A lone phenylalanine sits in a loop beside a largely helical surface that mixes acidic side chains with leucines. This is the binding site on the target, a CXXX repeat peptide modification system protein from Bacillota, and the binder is an antibody Fv. All structures and outcomes here are computed predictions, and none is measured in an experiment.

Target sequence: MSNEKVGIVSEQEKDEILNLYERKTALQELFSSLPCLNNDIAEIELIYEKIVADLGKTTVKLEHWWSEKARKYTWKSSANGSWKIDFNTNEIFLIKVE

Starting Fv: VH: EVQLVESGGGLVQPKGSLKLSCAASGFTFSDSLMNWVRQAPGKGLEWVARISSKSNNYVTYYADSVKDRFTISRDDSQSMLYLQMNNLKTEDTAMYYCVRGSMLYWGQGTSVTVSS VL: DIQMTQSPASLSASVGETVTITCRASGNIDDEVAWFQQKQGKSPQLLVYNADILIDGVPSRFSGSGSGTQYSLKINSLQPEDFGSYYCQHYYRQLWTFGGGTKLEIK

The two are predicted to dock like this:
């Protein structure tokens, strides 16, 4: 695997995507912590539906952020690579699998 | 089952220092966003600090009231969360809680009293 | 910073009554609101997530509602175990801010 710096984002842009990752983590944590109840399937389904909908919206916002910033900054790309951010430095890295 | 156990509280004089600990179990600690929340006697809840997960590079944030005096840290190999408190003031007197990012799980708290 | 103004600060009610506690945010928080119950000497317990998601195991007489800047926790048919303190909280952009609390006492 190789690791090349290809860009940097603003502090505000970093906070936007970090907040989305942290929201996703909290929702996944909440989802995995709910017990399965046999007595009221409709109530259980409603709770899960709301959490799954929020996870879906959060995932779409994450994908949109990556797409929008890649277009804005024209980061170097690779067919066998993906971008990763360092949240302490705001740097964008291209990670390639060899 | 998830457990969070705080320790390290006590009586300390103003301008003193104290380090709080939170032992975590029952979940993959390195995947979790962790927080400290405090509650002064007879008062409401106040967020103090947070530290992001390993995958989010351990980014830290602090309430303005504690910035530059408190340091949040973690040791994922031991599943421990820490709060180093320096230059303590009487208004830092509170019960301190360790809290996961989902807000479902709170520790029982550790009491800090800052008094002459 | 987005503030949470919780009201009332204290409330007296009888068993069987219905009560409503409100929180107003000073700015848009995208429904990222939680509600907590705290019994004396105990840690807070999460009741509601994301404004209206009732946590599993919380009695159905509790409900959360609201949008924009105005949010409410409603407790129908109060039971003896419901007395204690209640807090709203926003976690918008992972910045946690609590309301001032409501002490719910038996009349």
């Amino acid at each position: 695997m190789s690791n090349e710096k290809v860009g940097i984002v603003s502090e505000q842009e970093k906070d936007e995507i970090l907040n989305l990752y942290e929201r996703k983590t909290a929702l996944q944590e909440l989802f995995s912590s709910l017990p399965c109840l046999n007595n009221d399937i409709a109530e259980i389904e409603l709770i899960y539906e709301k959490i799954v909908a929020d996870l879906g919206k959060t995932t779409v916002k994450l994908e949109h952020w990556w797409s929008e910033k890649a277009r804005k900054y024209t980061w170097k790309s690779s067919a066998n690579g993906s971008w990763k951010i360092d949240f302490n430095t705001n740097e964008i890295f291209l990670i390639k699998v060899e | 089952e998830v457990q969070l156990v705080e320790s390290g509280g006590g009586l300390v004089q103003p301008k003193g220092s104290l380090k709080l600990s939170c032992a975590a179990s029952g979940f993959t600690f390195s995947d979790s966003l962790m927080n400290w929340v405090r509650q002064a006697p007879g008062k409401g809840l106040e967020w103090v600090a947070r530290i992001s997960s390993k995958s989010n590079n351990y980014v830290t944030y602090y309430a303005d009231s504690v910035k530059d005096r408190f340091t949040i840290s973690r040791d994922d190999s031991q599943s421990m969360l820490y709060l180093q408190m320096n230059n303590l003031k009487t208004e830092d007197t509170a019960m301190y809680y360790c809290v996961r990012g989902s807000m479902l799980y709170w520790g029982q708290g550790t009491s800090v009293t800052v008094s002459s | 910073d987005i503030q949470m103004t919780q009201s009332p600060a204290s409330l007296s009610a009888s068993v069987g009554e219905t009560v409503t506690i409100t929180c107003r945010a000073s700015g848009n928080i995208d429904d990222e609101v939680a509600w907590f119950q705290q019994k004396q000497g105990k840690s807070p317990q999460l009741l509601v997530y994301n404004a209206d998601i009732l946590i599993d195991g919380v009695p159905s007489r509790f409900s959360g509602s609201g949008s924009g800047t105005q949010y409410s926790l409603k407790i129908n048919s109060l039971q003896p175990e419901d007395f204690g303190s209640y807090y709203c909280q926003h976690y918008y952009r992972q910045l946690w801010t609590f309301g001032g609390g409501t002490k719910l006492e038996i009349k």

Numbering is sequential along each chain, and antibody residues are marked VH or VL. In the starting model, CDR-H2 meets that phenylalanine, target F87, while CDR-H3 reaches target E29 and the VL domain contacts target R23, L30 and K50.

## Design 1: VH R50L + N57A

The double mutation VH R50L + N57A ranks far worse than the starting design. Both positions lie in CDR-H2, where VH R50 forms a salt bridge with target E22, and VH N57 rests against target F87 and makes backbone-mediated hydrogen bonds to it and to target N88. Leucine and alanine remove the polar side-chain groups, but the mutant has no reliable modelled pose, and neither mutation can be blamed alone.

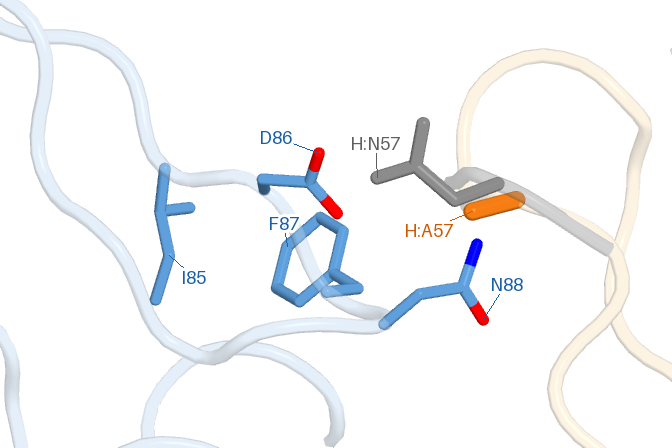
VH N57A is shown near target I85, D86, F87 and N88, with the old side chain in gray, the new one in orange and target residues in blue. These views use one predicted model apiece and draw its polar contacts as dashes; the text counts only contacts that most of the models share.

## Design 2: VH S102F

VH S102F is predicted to be tolerated, ranking about level with the start. In CDR-H3, the serine lies against target E29, whereas the phenylalanine meets target E22 and A26. VH Y105 also loses contact with target S33. The ring seems to trade contacts without a net gain, and it is not kept.

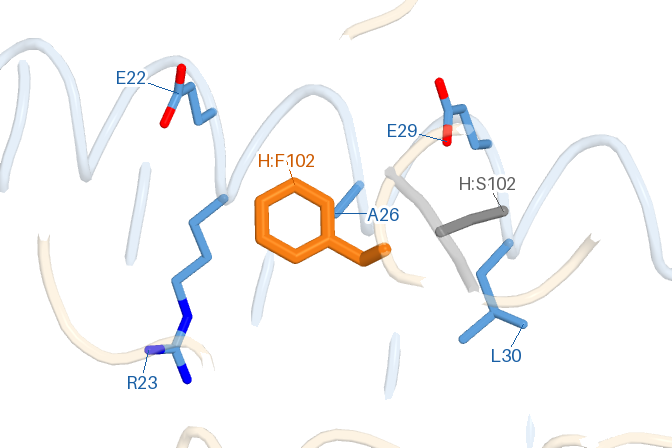
VH S102F is shown with target E22, R23, A26, E29 and L30.

## Design 3: VH S55G

With VH S55G, the ranking is essentially unchanged from the start. This CDR-H2 serine only grazes target F87, and glycine makes no lasting contact, so there is probably little to lose. The starting Fv remains the best design so far.

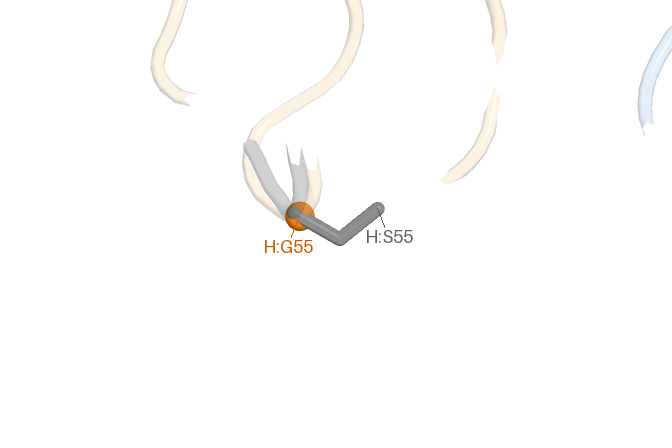
VH S55G is shown with no target residue near enough to be drawn.

## Design 4: VL Y49I + I53K

VL Y49I + I53K is predicted to weaken binding greatly relative to the start. The framework residue VL Y49 covers target L27 and L30, and VL I53 in CDR-L2 leans on target K50. Shrinking the tyrosine could uncover the leucines, and the new lysine could repel the target's own. Both ideas are conjecture, since the mutations come together and the complex cannot be modelled with confidence.

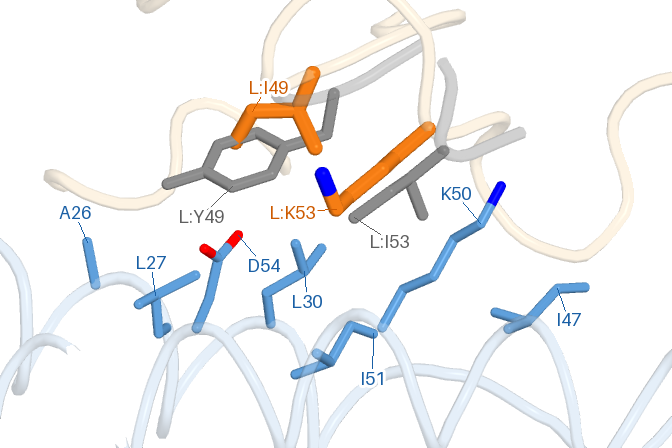
VL Y49I + I53K is shown with target residues including L27, L30, K50 and I51.

## Design 5: VL Y49M + Q94R

Combining VL Y49M + Q94R makes no clear difference in silico, so the start is retained. The methionine keeps the contact with target L30 and exchanges target L27 for A26, suggesting that an aromatic ring is not essential here. In CDR-L3, VL Q94 touches target E22. Arginine adds a salt bridge with target D15 but also approaches the positive target K14, which may cancel the benefit.

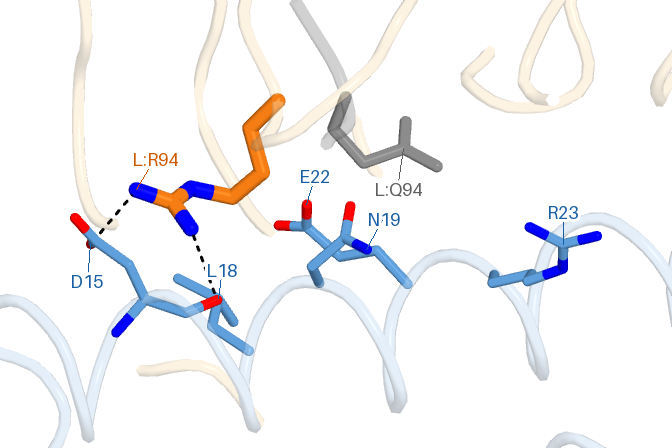
VL Q94R is shown with target D15, L18, N19, E22 and R23.

## Design 6: VH G101H + VL Y91F

VH G101H + VL Y91F outperforms the start in silico and becomes the best design so far. In CDR-H3, the glycine skims target A26 and E29, while histidine settles against target E22. In CDR-L3, removing the tyrosine hydroxyl shifts a faint contact from target R23 to N19.

Elsewhere, VH S102 gains a backbone hydrogen bond to target E29 and a contact with target L30, although VL N50 loses its hydrogen bond to target R23. The gain may come from this wider adjustment, and this comparison cannot assign it to either mutation.

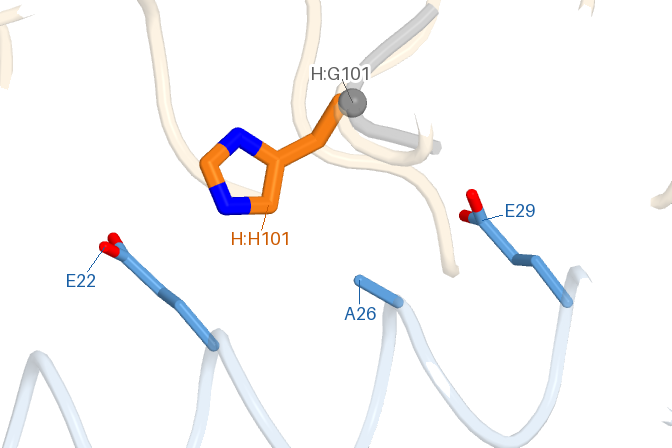
VH G101H is shown with target E22, A26 and E29.

## Design 7: VL D30E

VL D30E ranks about the same as design 6 and is not carried forward. The CDR-L1 aspartate forms salt bridges with target R23 and K61. Glutamate loses these but preserves the backbone hydrogen bond to target R23. The bridges may contribute little, as is common when charged groups can interact with water instead.

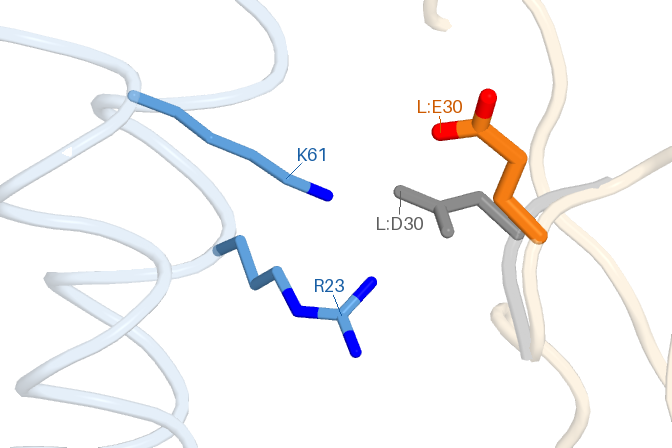
VL D30E is shown with target R23 and K61.

## Design 8: VH R50Y

VH R50Y underperforms design 6 in silico. In that parent, the arginine only brushes target E22. Tyrosine presses against this glutamate and hydrogen bonds to it, and VL Q94 gains similar contacts. These additions do not explain the poorer result, and arginine stays.

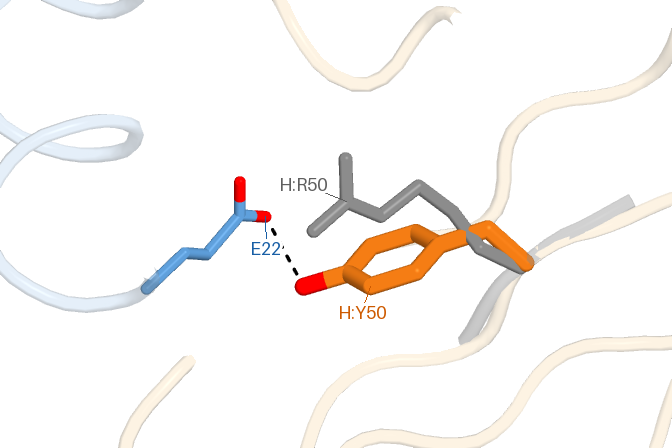
VH R50Y is shown with target E22.

## Design 9: VL E32Q

VL E32Q is predicted to strengthen binding over design 6, giving a new best design so far. The CDR-L1 glutamate hydrogen bonds to target N19 and lies along target R23, with which it forms a salt bridge. Glutamine keeps the hydrogen bond and the packing without the charge, and VL R93 gains a contact with target E16.

Why might giving up a salt bridge help? The target helix also carries D15, E16 and E22, so a neutral amide may suit the acidic surroundings better than another carboxylate.

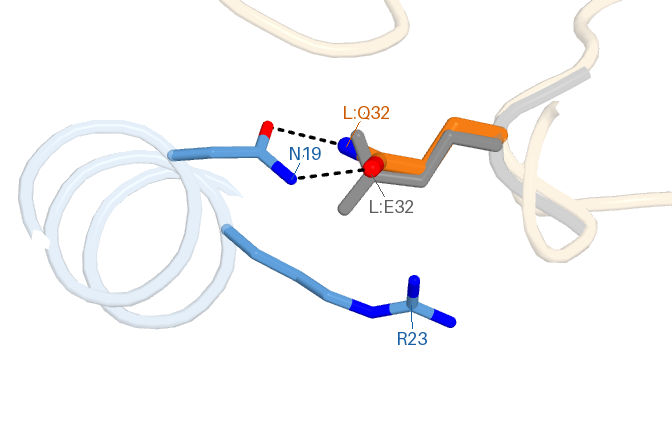
VL E32Q is shown with target N19 and R23.

## Design 10: VH V59T + VL Q32L

The pair VH V59T + VL Q32L is predicted to be severely damaging compared with design 9. In CDR-H2, threonine replaces the valine's nonpolar contact with target F87 by a hydrogen bond to target N88. In CDR-L1, leucine still touches target R23 but cannot hydrogen bond to target N19. The backbone hydrogen bonds from VL D30 to target R23 and from VL R93 to target N19 also disappear. Either lost packing or a disturbed polar network could be responsible, and both mutations are dropped.

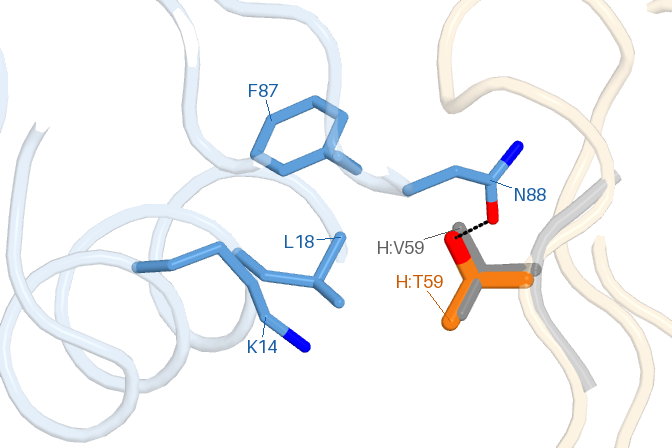
VH V59T is shown with target K14, L18, F87 and N88.

## Design 11: VH S102H

VH S102H is predicted to be neutral, leaving design 9 as the best design so far. The serine hydrogen bonds to target E29 through both side chain and backbone, and it touches target L30. Histidine still bonds to the glutamate but gives up the backbone bond and the leucine contact. A new hydrogen bond between VL Q94 and target D15 may compensate.

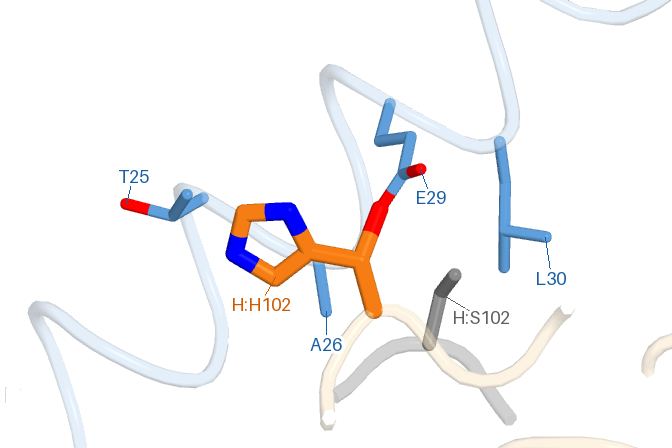
VH S102H is shown with target T25, A26, E29 and L30.

## Design 12: VH H101G

VH H101G, which restores the original glycine, ranks better than design 9 and becomes the best design so far. The histidine by now rests on target A26, whereas glycine hardly reaches target E29, so the contacts do not account for the gain. Glycine may let CDR-H3 adopt a more relaxed shape.

A mutation that arrives in a successful pair need not be helpful itself. VL Y91F and VL E32Q are carried forward.

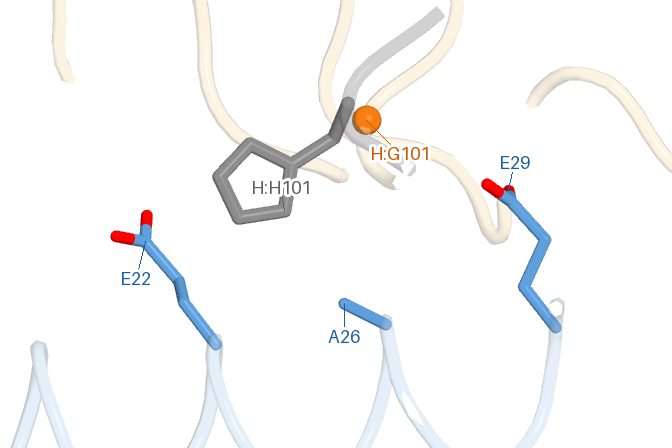
VH H101G is shown with target E22, A26 and E29.

## Design 13: VH R50H

VH R50H ranks on a par with design 12 and is not adopted. The arginine forms a salt bridge with target E22 in this parent, while histidine has no persistent contact with the target. The bridge therefore appears dispensable here, which cautions against blaming its loss alone for the result of design 1.

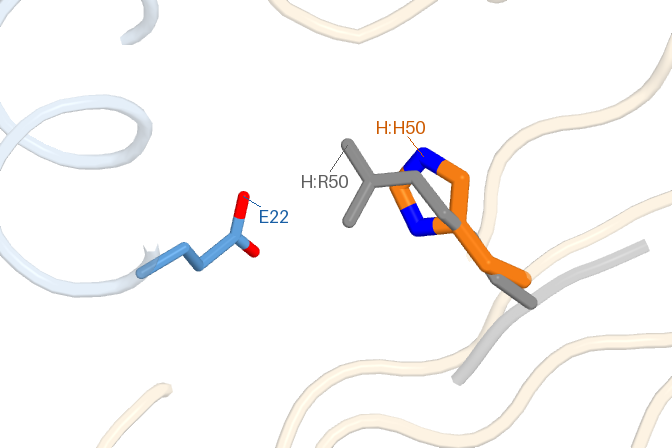
VH R50H is shown with target E22.

## Design 14: VH R50H + VL Q94Y

Together, VH R50H + VL Q94Y rank worse than design 12. The histidine now hydrogen bonds to target E22 in place of the salt bridge. VL Q94 hydrogen bonds to target D15, but tyrosine makes only glancing contact with target D15, N19 and E22. VH S32 also loses its hydrogen bond to target E29.

Because VH R50H alone is tolerated in the same parent, the decline points to VL Q94Y, at least in this combination. A rigid ring may fit this polar patch less well than a flexible hydrogen bond donor.

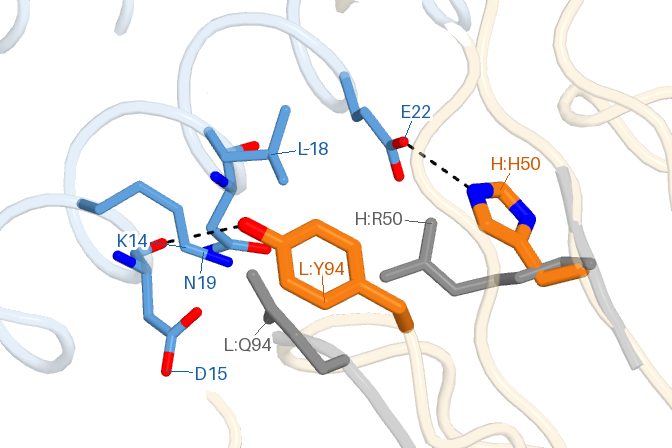
VH R50H + VL Q94Y is shown with target K14, D15, L18, N19 and E22.

## Design 15: VH D31H + S102R

VH D31H + S102R is predicted to be tolerated, with no advantage over design 12. In CDR-H1, both aspartate and histidine make only marginal contact near target T25. In CDR-H3, arginine leaves the serine's partners, target E29 and L30, for a salt bridge with target E22 and a hydrogen bond to the backbone of target N19. One set of polar contacts seems to substitute for another, and neither mutation is kept.

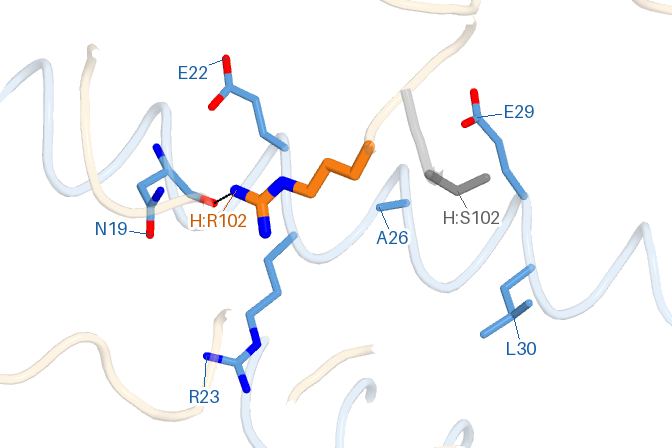
VH S102R is shown with target N19, E22, R23, A26, E29 and L30.

## The resulting Fv

Design 12 is the best overall. It differs from the start only by VL E32Q + Y91F, yet it ranks far better and has a confidently predicted interface. VL Y91F plausibly contributes, although it is never tested alone.

Final Fv: VH: EVQLVESGGGLVQPKGSLKLSCAASGFTFSDSLMNWVRQAPGKGLEWVARISSKSNNYVTYYADSVKDRFTISRDDSQSMLYLQMNNLKTEDTAMYYCVRGSMLYWGQGTSVTVSS VL: DIQMTQSPASLSASVGETVTITCRASGNIDDQVAWFQQKQGKSPQLLVYNADILIDGVPSRFSGSGSGTQYSLKINSLQPEDFGSYYCQHFYRQLWTFGGGTKLEIK

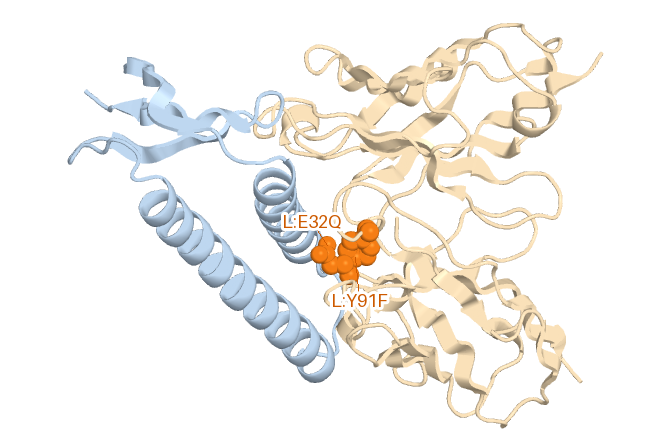
The whole final complex is shown with the target in pale blue, the Fv in pale orange and the side chains of VL E32Q + Y91F as orange spheres.

## What this target wants from a binder

The predictions favor nonpolar cover for two patches of the target. VH N56, N57, V59 and Y61 gather around target L18 and F87, with VH N57 also bonding to the loop backbone. VL Y49, VL I55 and VH L104 cover target L30, and VL I53 lies against target K50 and I51.

Along the acidic helix, the predictions favor neutral hydrogen bonding side chains. The clearest case is VL Q32 at target N19, joined by VL Q94 at target D15. VH S32 and S102 bond to target E29, which also pairs with VH R100. Glycine is preferred to histidine at VH 101, while VH 102 accepts several larger residues without benefit.

The predictions argue against tyrosine at VH 50, where arginine or histidine serves, and probably against tyrosine at VL 94. They strongly disfavor VH R50L + N57A, VL Y49I + I53K and VH V59T + VL Q32L, though only as pairs. Salt bridges alone are a poor guide on this surface, where the best-ranked design keeps its nonpolar cover and hydrogen bonds while presenting less negative charge to the target.